# Mutating a nanobody against a SleB domain protein

The target was a cell wall hydrolase SleB domain-containing protein from Hyphomicrobiales, possibly a single domain of it: MTGAYTTGNVVAASDKELWCLATAIYFEARGESYRGQVAVAQVVLNRVKDHRYPDTICGVVYQNQHRRNACQFSFACDGIPEVINDRTSWAQAQDIAAKFTNGELYLTEVADSTHYHATYVSPAWAPRMEKVTQIGLHVFYKFKRGWLFG

The starting binder was a 124-residue nanobody: QVQLQESGGGLVQAGGSLRLSCAASGRNFNIIIMGWFRQAPGKEREFVAAIIWVRGITYDADSVKGRFAISRDNAKNTVYLQMNSLKPEDTAVYYCAAEVDDLSVGFGGLEDYWGQGTQVTVSS

Computed backbone of the complex, before any changes:
Amino acid sequence: MTGAYTTGNVVAASDKELWCLATAIYFEARGESYRGQVAVAQVVLNRVKDHRYPDTICGVVYQNQHRRNACQFSFACDGIPEVINDRTSWAQAQDIAAKFTNGELYLTEVADSTHYHATYVSPAWAPRMEKVTQIGLHVFYKFKRGWLFG
Amino acid sequence: QVQLQESGGGLVQAGGSLRLSCAASGRNFNIIIMGWFRQAPGKEREFVAAIIWVRGITYDADSVKGRFAISRDNAKNTVYLQMNSLKPEDTAVYYCAAEVDDLSVGFGGLEDYWGQGTQVTVSS
């Protein structure tokens, strides 16, 4: 697999923020390749920088948890502490979270993507967004220029 | 699927005030931006005001700047348009519009919705 990682911006992150990022990687992407997990981390951080979304990692990861079927991450909706049973996958998620926020991991092909879907689904929203890249079984997207309101 | 329901329109004398409300309801969505457009008879629909939901950043059209104020109530998924110093040329059907992340498939994605409109009539 080609595609070395480049350096990214250092993001000051508390232990709590690192935990939230690692949690998202673990529960959302632990079945993906290492590169796919880094891509998910990058999407989370891209949302933090985007004014349309909360400005903290935990805010993005737990956004919209008032409904059990309305969260981006299912673990975020249930209010029950999630059990980490796969110590190897957890250690990798923590390592990725630390390296990403320390600027050691960045995927140029993911760029400023804020959205993705599995290659085997065709969400109605996808044509309204700009396709950026595909990594493994995920296709990544960003907002198009110009909003409904302007 | 999301529904937008406007309320608060009506007849008002020039110089008066009205407050429009628009409530978003449904499942599997996060509001990204909500706002208002208006359409007078024989004219194209035009932008009035919008608010970026999470951070509360607002925009106003030049024609209403200083007279209209947009705000929201996060708990009620409701946007408000406070209209002051109303003029006969503000007479129009006011439409609520929203851009939302659809959370039902994938890692959320852009969908847009419109209300049915509420009539505002400003008499001289």
């Amino acid at each position: 697999m080609t595609g070395a990682y480049t350096t990214g911006n250092v993001v000051a992150a508390s232990d709590k923020e690192l935990w939230c990022l690692a949690t998202a990687i673990y529960f959302e992407a632990r079945g993906e390749s290492y590169r796919g997990q880094v891509a998910v981390a990058q999407v989370v951080l891209n949302r933090v920088k985007d004014h349309r979304y909360p400005d903290t990692i935990c805010g993005v990861v737990y956004q919209n948890q008032h409904r059990r079927n309305a969260c981006q991450f299912s673990f975020a909706c249930d209010g029950i502490p999630e059990v980490i049973n796969d110590r190897t996958s957890w250690a990798q998620a923590q390592d990725i979270a630390a390296k990403f926020t320390n600027g050691e991991l960045y995927l140029t092909e993911v760029a400023d993507s804020t959205h993705y879907h599995a290659t085997y689904v065709s969400p109605a929203w996808a044509p309204r967004m700009e396709k950026v890249t595909q990594i493994g079984l995920h296709v990544f997207y960003k907002f198009k220029r110009g909003w409904l309101f302007g | 699927q999301v529904q937008l329901q406007e309320s608060g329109g009506g007849l008002v004398q020039a110089g008066g005030s009205l407050r429009l409300s628009c409530a978003a309801s449904g499942r599997n969505f996060n509001i990204i931006i909500m706002g208002w457009f208006r359409q007078a008879p024989g004219k194209e629909r035009e932008f009035v005001a919008a608010i970026i939901w999470v951070r509360g950043i607002t925009y106003d059209a030049d024609s209403v700047k200083g007279r209209f104020a947009i705000s929201r109530d996060n708990a009620k998924n409701t946007v408000y348009l406070q209209m002051n110093s109303l003029k006969p040329e503000d007479t129009a059907v006011y439409y609520c519009a929203a851009e939302v992340d659809d959370l039902s498939v994938g890692f959320g994605g852009l969908e847009d919705y419109w209300g049915q409109g509420t009539q505002v009539t400003v008499s001289s």

Numbering is sequential along each chain rather than following an antibody scheme. Nothing was assayed: all structures and effects on binding were predicted by a model.

The site combined helices, strands and loops. The binder's CDR3 lay against the target's R47, Q72, H115 and Y116 and reached R128. CDR1 met the target's Q63 and N64, while CDR2 faced its D50–D55 loop. The target's tail, including L148 and F149, rested on binder framework and CDR residues.

Each candidate was made from the best design so far, the incumbent, and compared with it.

## G35Y/I52S

Seemingly, G35Y/I52S had lower predicted affinity than the starting design, which remained the incumbent. In CDR1, G35 had grazed the target's F149, whereas tyrosine only brushed W147 and L148. In CDR2, serine kept a faint contact with the target's H51 but not R52. Binder F47 also lost its packing on target F149, so the bulky tyrosine may have displaced the tail, although neither mutation was tested alone.

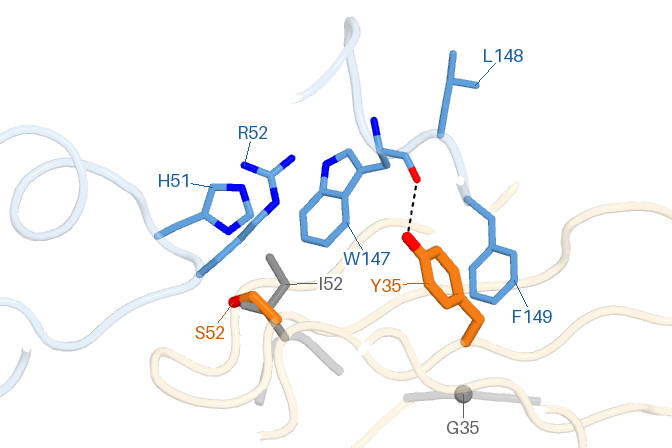
G35Y/I52S with target H51, R52 and W147–F149, showing old side chains in gray, new ones in orange and target residues in blue. Dashes in these pictures mark polar contacts in a single prediction; some don't hold up in repeat predictions, and the text doesn't count them.

## F107N

If F107N went ahead, the incumbent was expected to be the better binder, so it was dropped. This CDR3 phenylalanine had packed against the target's V43, R47, Q72, F73 and Y116. Asparagine hydrogen-bonded to R47 and Y116 but packed only on Y116. A small polar side chain was probably a poor filling for this largely greasy pocket.

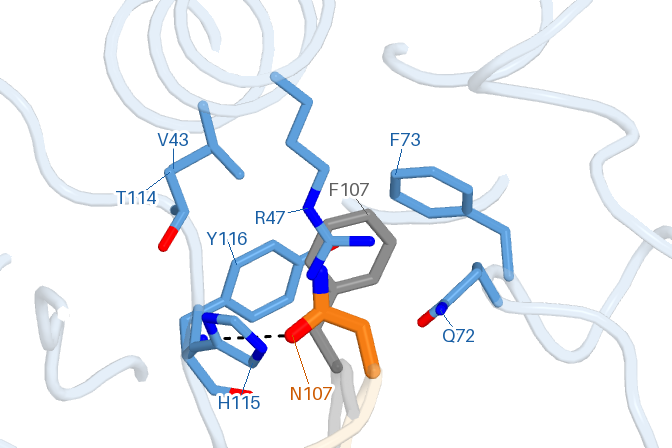
F107N with target V43, R47, Q72, F73 and Y116.

## N28Y/N30S

So, N28Y/N30S versus the incumbent: the candidate was predicted to bind tighter, and both CDR1 mutations were carried forward. N28 had hardly reached the target's N69 and A70; tyrosine packed on N69, and their backbones formed a hydrogen bond. S30 kept the hydrogen bond to target N64 but gave up packing on Q63. Firmer anchoring at N69 was a plausible cause, though the pair shared the credit.

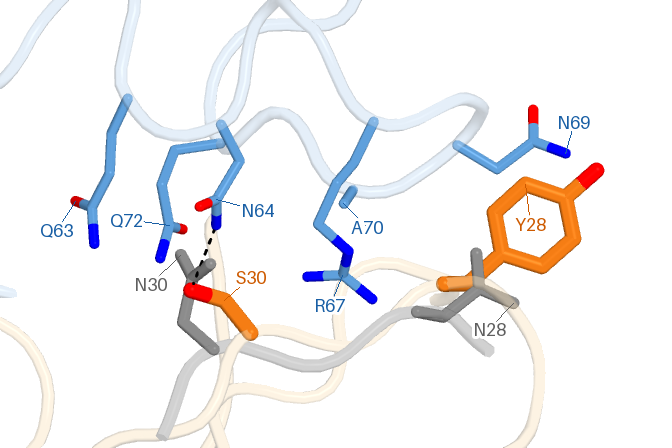
N28Y/N30S with target Q63, N64, N69 and A70.

## G106R/F107Y

In silico, G106R/F107Y lowered affinity sharply and was discarded. G106 had sat lightly against the target's Y116 and H117, beside the pocket holding binder F107. The candidate could not be placed reliably on the target, so its contacts were unknown. A long charged side chain in place of glycine, or a hydroxyl added inside the pocket, could each have upset CDR3.

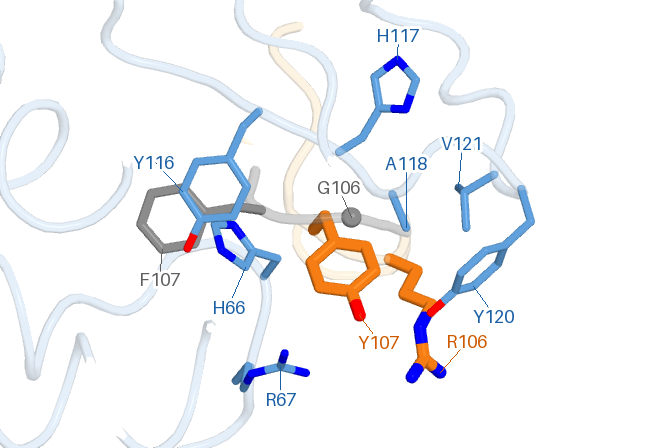
G106R/F107Y with target Y116, H117, Y120 and V121.

## I52L/G108E

The computed annotation for I52L/G108E was strongly affinity-reducing, and the incumbent stayed. I52 had packed on the target's H51, and the backbone of G108 had hydrogen-bonded to target W125. No dependable binding arrangement emerged. Leucine was the milder substitution, which put suspicion on the glutamate: glycine fits spaces and backbone turns that other residues cannot.

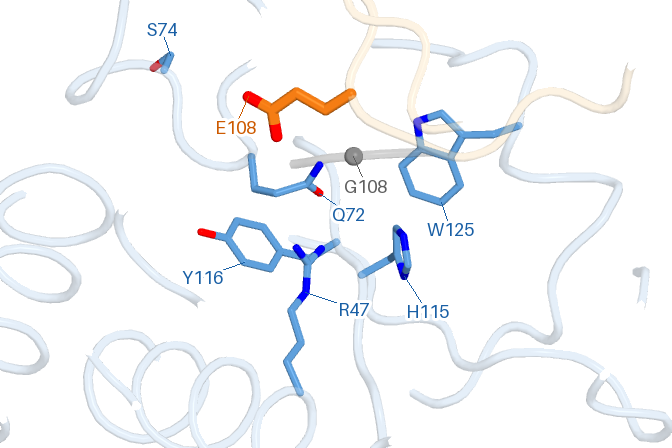
G108E with target R47, Q72, H115 and W125.

## S30N/D101E

The modelled affinity of S30N/D101E was far below the incumbent's, and it was set aside. Restoring N30 preserved the hydrogen bond to target N64. In CDR3, E101 kept aspartate's hydrogen bonds to the target's Y53, Q72 and H115 and added a salt bridge to R47. However, binder F107 lost its backbone bond to target Y116, and binder V105 left target V121. The longer acid may have shifted the loop, showing how local gains can accompany losses elsewhere.

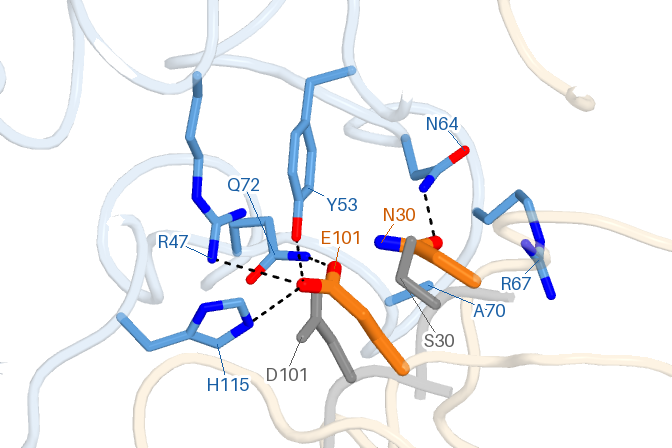
S30N/D101E with target R47, Y53, N64, Q72 and H115.

## G108N/G109S

Had G108N/G109S gone ahead, the incumbent would have been much the better binder by prediction, so it was kept. G108 had bonded through its backbone to target W125, while G109 skimmed H115 and W125. The candidate's position on the target was too uncertain to interpret. Even modest side chains may have crowded or stiffened this stretch of CDR3.

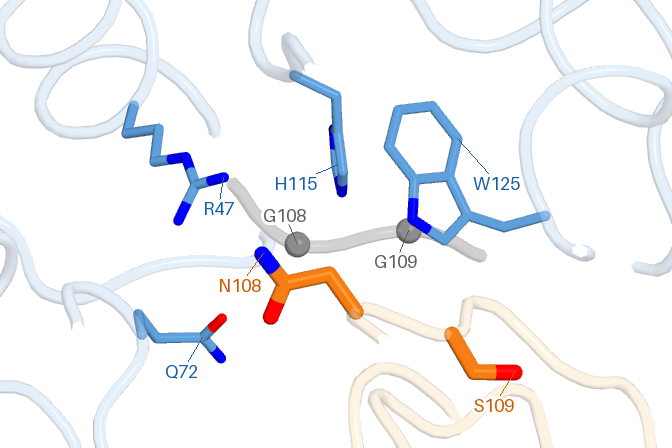
G108N/G109S with target R47, Q72, H115 and W125.

## E99F

Set against the incumbent, E99F bound tighter in the model and took its place. Both residues at this CDR3 position packed on the target's L148, but phenylalanine offered the leucine a nonpolar partner, probably avoiding the cost of shielding a charge from water. Elsewhere, binder S30 gained a hydrogen bond to target Q63, I52 packed on target R52, and D101 formed a salt bridge with target R47.

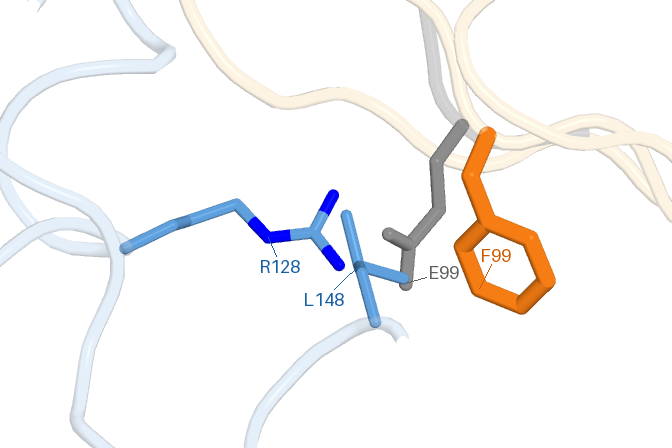
E99F with target R128 and L148.

## A50S

In silico, A50S lowered affinity and was not retained. Alanine and serine at this CDR2 position both packed on the target's F149, while a hydrogen bond to target Q72 passed from binder D101 to G108. These contacts did not clearly explain the result, though a hydroxyl may have suited the aromatic ring less than a plain methyl group.

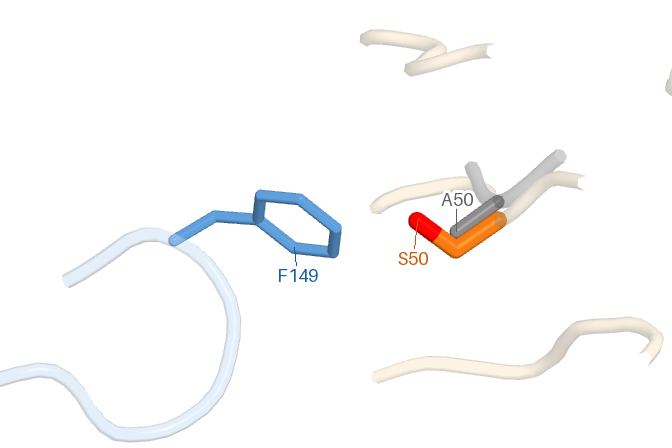
A50S with target F149.

## I33V/E111D

I33V/E111D was annotated as affinity-enhancing by the model and became the incumbent. In CDR1, valine kept the packing on target F149 and released L148, which binder I32 took up. In CDR3, D111 preserved the salt bridge with target R128 but lost a hydrogen bond to the W125 backbone. The bond to target Q72 again moved from D101 to G108. The shorter side chains may have fitted more comfortably, but the contacts gave no clear reason.

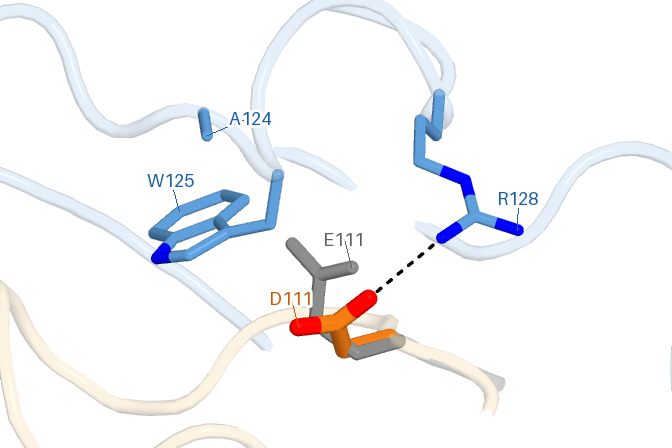
E111D with target A124, W125 and R128.

## R55Y/F99M

Seemingly, R55Y/F99M had much lower computed affinity than the incumbent, and it was abandoned. In CDR2, R55 had hydrogen-bonded to the target backbone at V48, D50, H51 and Y53. Tyrosine instead bonded to D55 and packed on P54, lacking arginine's spread of hydrogen-bond donors. M99 packed on target F149 rather than L148, and binder F47 and A50 lost F149. Either disturbance could have been costly.

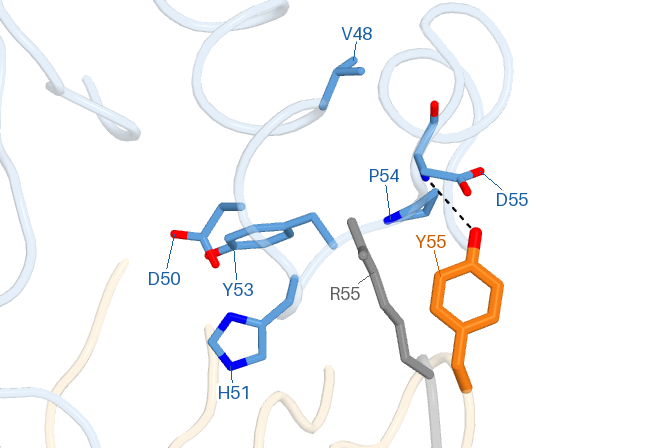
R55Y with target V48, D50, H51 and Y53–D55.

## F107V/G108N

With F107V/G108N in place, the incumbent was expected to be by far the better binder, and it stayed. V107 left the pocket and packed on the target's P123 and W125, losing the backbone bond to Y116. N108 hydrogen-bonded to target R47, replacing glycine's bond to Q72, while binder D101 lost its salt bridge with R47. The loop appeared to have rearranged, and either mutation could have driven that.

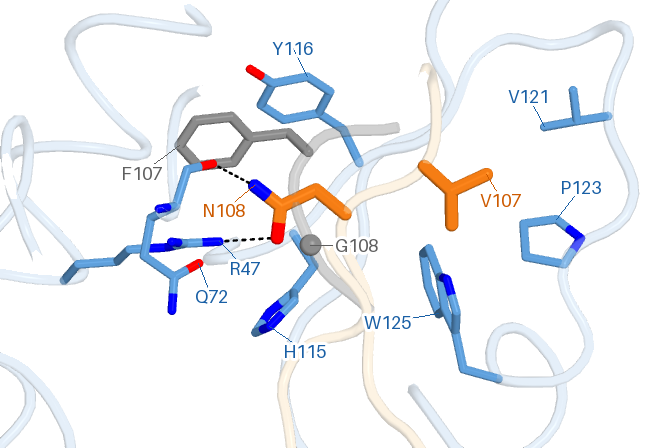
F107V/G108N with target R47, Q72, Y116, P123 and W125, the old binder laid onto the new pose.

## Y28D

So, Y28D versus the incumbent: the candidate was predicted to bind more weakly, and tyrosine was retained. Aspartate kept the backbone hydrogen bond with the target's N69 but no longer packed against it. This single mutation suggested that the ring contributed something beyond the backbone contact, though the added charge might also have mattered.

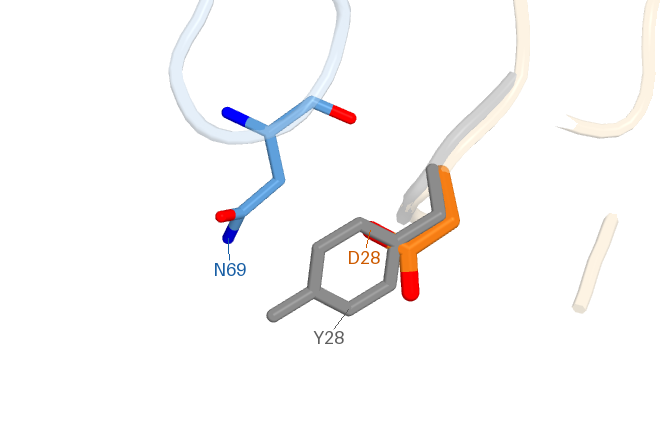
Y28D with target N69.

## R27H/F107L

In silico, R27H/F107L left affinity about the same, so the incumbent was not replaced. CDR1 position 27 only grazed the target's N69 with either residue. L107 lost target V43 but kept the packing on R47, Q72, F73 and Y116, along with the backbone bond to Y116. Binder D101 traded its salt bridge with target R47 for contact with Q72. The pocket apparently accepted a sizeable hydrophobic side chain without requiring a ring.

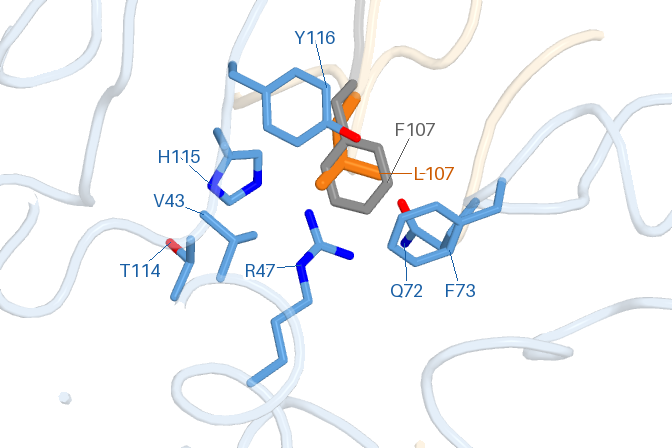
F107L with target V43, R47, Q72, F73 and Y116.

## D101Y

The predicted annotation for D101Y was strongly affinity-reducing, and aspartate stayed. D101 had formed a salt bridge with the target's R47 and hydrogen bonds with Y53 and H115. With tyrosine, no trustworthy complex was obtained. Losing the charge and adding a bulky ring probably disrupted this compact polar cluster.

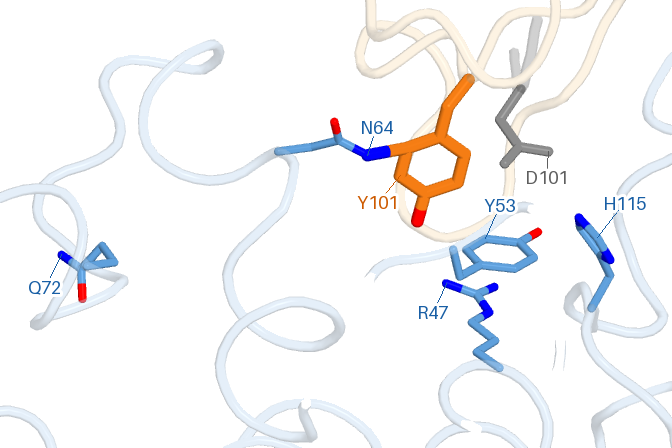
D101Y with target R47, Y53, Q72 and H115.

## V105P/G108R

The expected affinity of V105P/G108R was far lower than the incumbent's, and it was passed over. In CDR3, V105 had packed on the target's V121 and P123 and bonded through its backbone to W125; proline held no lasting contact. R108 hydrogen-bonded to target Q72 and W125, but binder F107 lost its packing on target V43 and R47. The mutations may have partly lifted that side chain from its pocket.

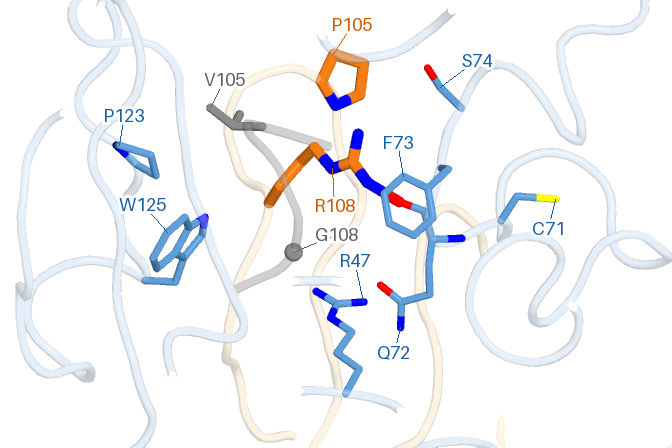
V105P/G108R with target R47, Q72, P123 and W125.

## F29I/V105S

If F29I/V105S went ahead, the incumbent would remain the better binder according to the model, so neither mutation was adopted. In CDR1, F29 had brushed the target's R67, N69 and A70, whereas I29 made a backbone hydrogen bond to N64. S105 had no persistent target contact, and binder G108 lost its bond to target Q72. Removing valine's nonpolar packing was a likely cause, though it was not isolated.

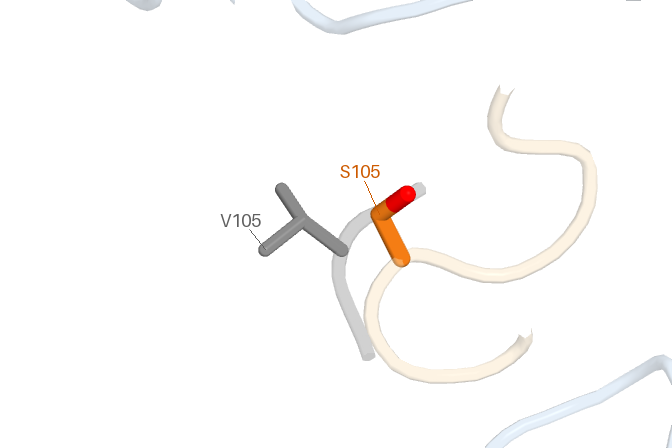
V105S with the old binder laid onto the new pose and no target residue close enough to draw.

## The resulting design

The best design carried N28Y/N30S/I33V/E99F/E111D. It was predicted to bind far better than the starting nanobody, with a confidently modelled interface.

Its sequence was: QVQLQESGGGLVQAGGSLRLSCAASGRYFSIIVMGWFRQAPGKEREFVAAIIWVRGITYDADSVKGRFAISRDNAKNTVYLQMNSLKPEDTAVYYCAAFVDDLSVGFGGLDDYWGQGTQVTVSS

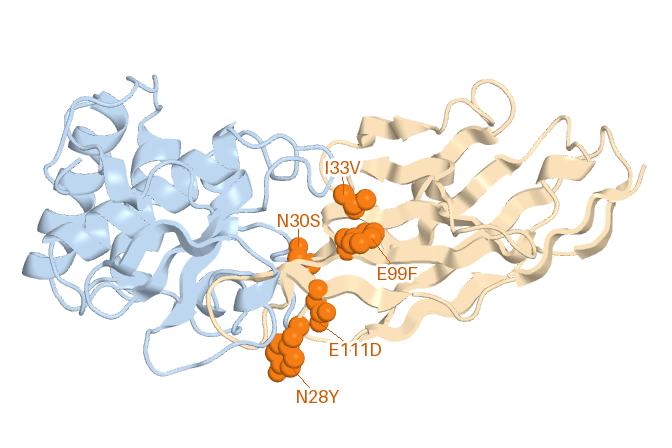
The final complex, with the target in pale blue, the binder in pale orange and side chains that differ from the start as orange spheres.

## What this target wanted from a binder

The predictions favored an interface centered on CDR3. Binder position 107 suited a large hydrophobic side chain, phenylalanine or apparently leucine, in the pocket around target R47, F73 and Y116. Position 101 suited aspartate beside target R47, Y53 and H115. The best design also kept V105 against target V121 and P123, and acids at 111 and 112 against target R128.

Around that core, the predictions favored nonpolar binder residues against the target's L148 and F149, notably F99 and A50, alongside V33 and F47. Binder Y28 packed on target N69, S30 bonded to Q63 and N64, and R55 gripped the backbone of the target's V48–Y53 stretch.

They argued against asparagine at binder position 107, tyrosine at 101, serine at 50 and aspartate at 28. Every candidate replacing binder G106, G108 or G109 also fared much worse. Those mutations always came in pairs, but keeping the glycines was the choice the predictions supported.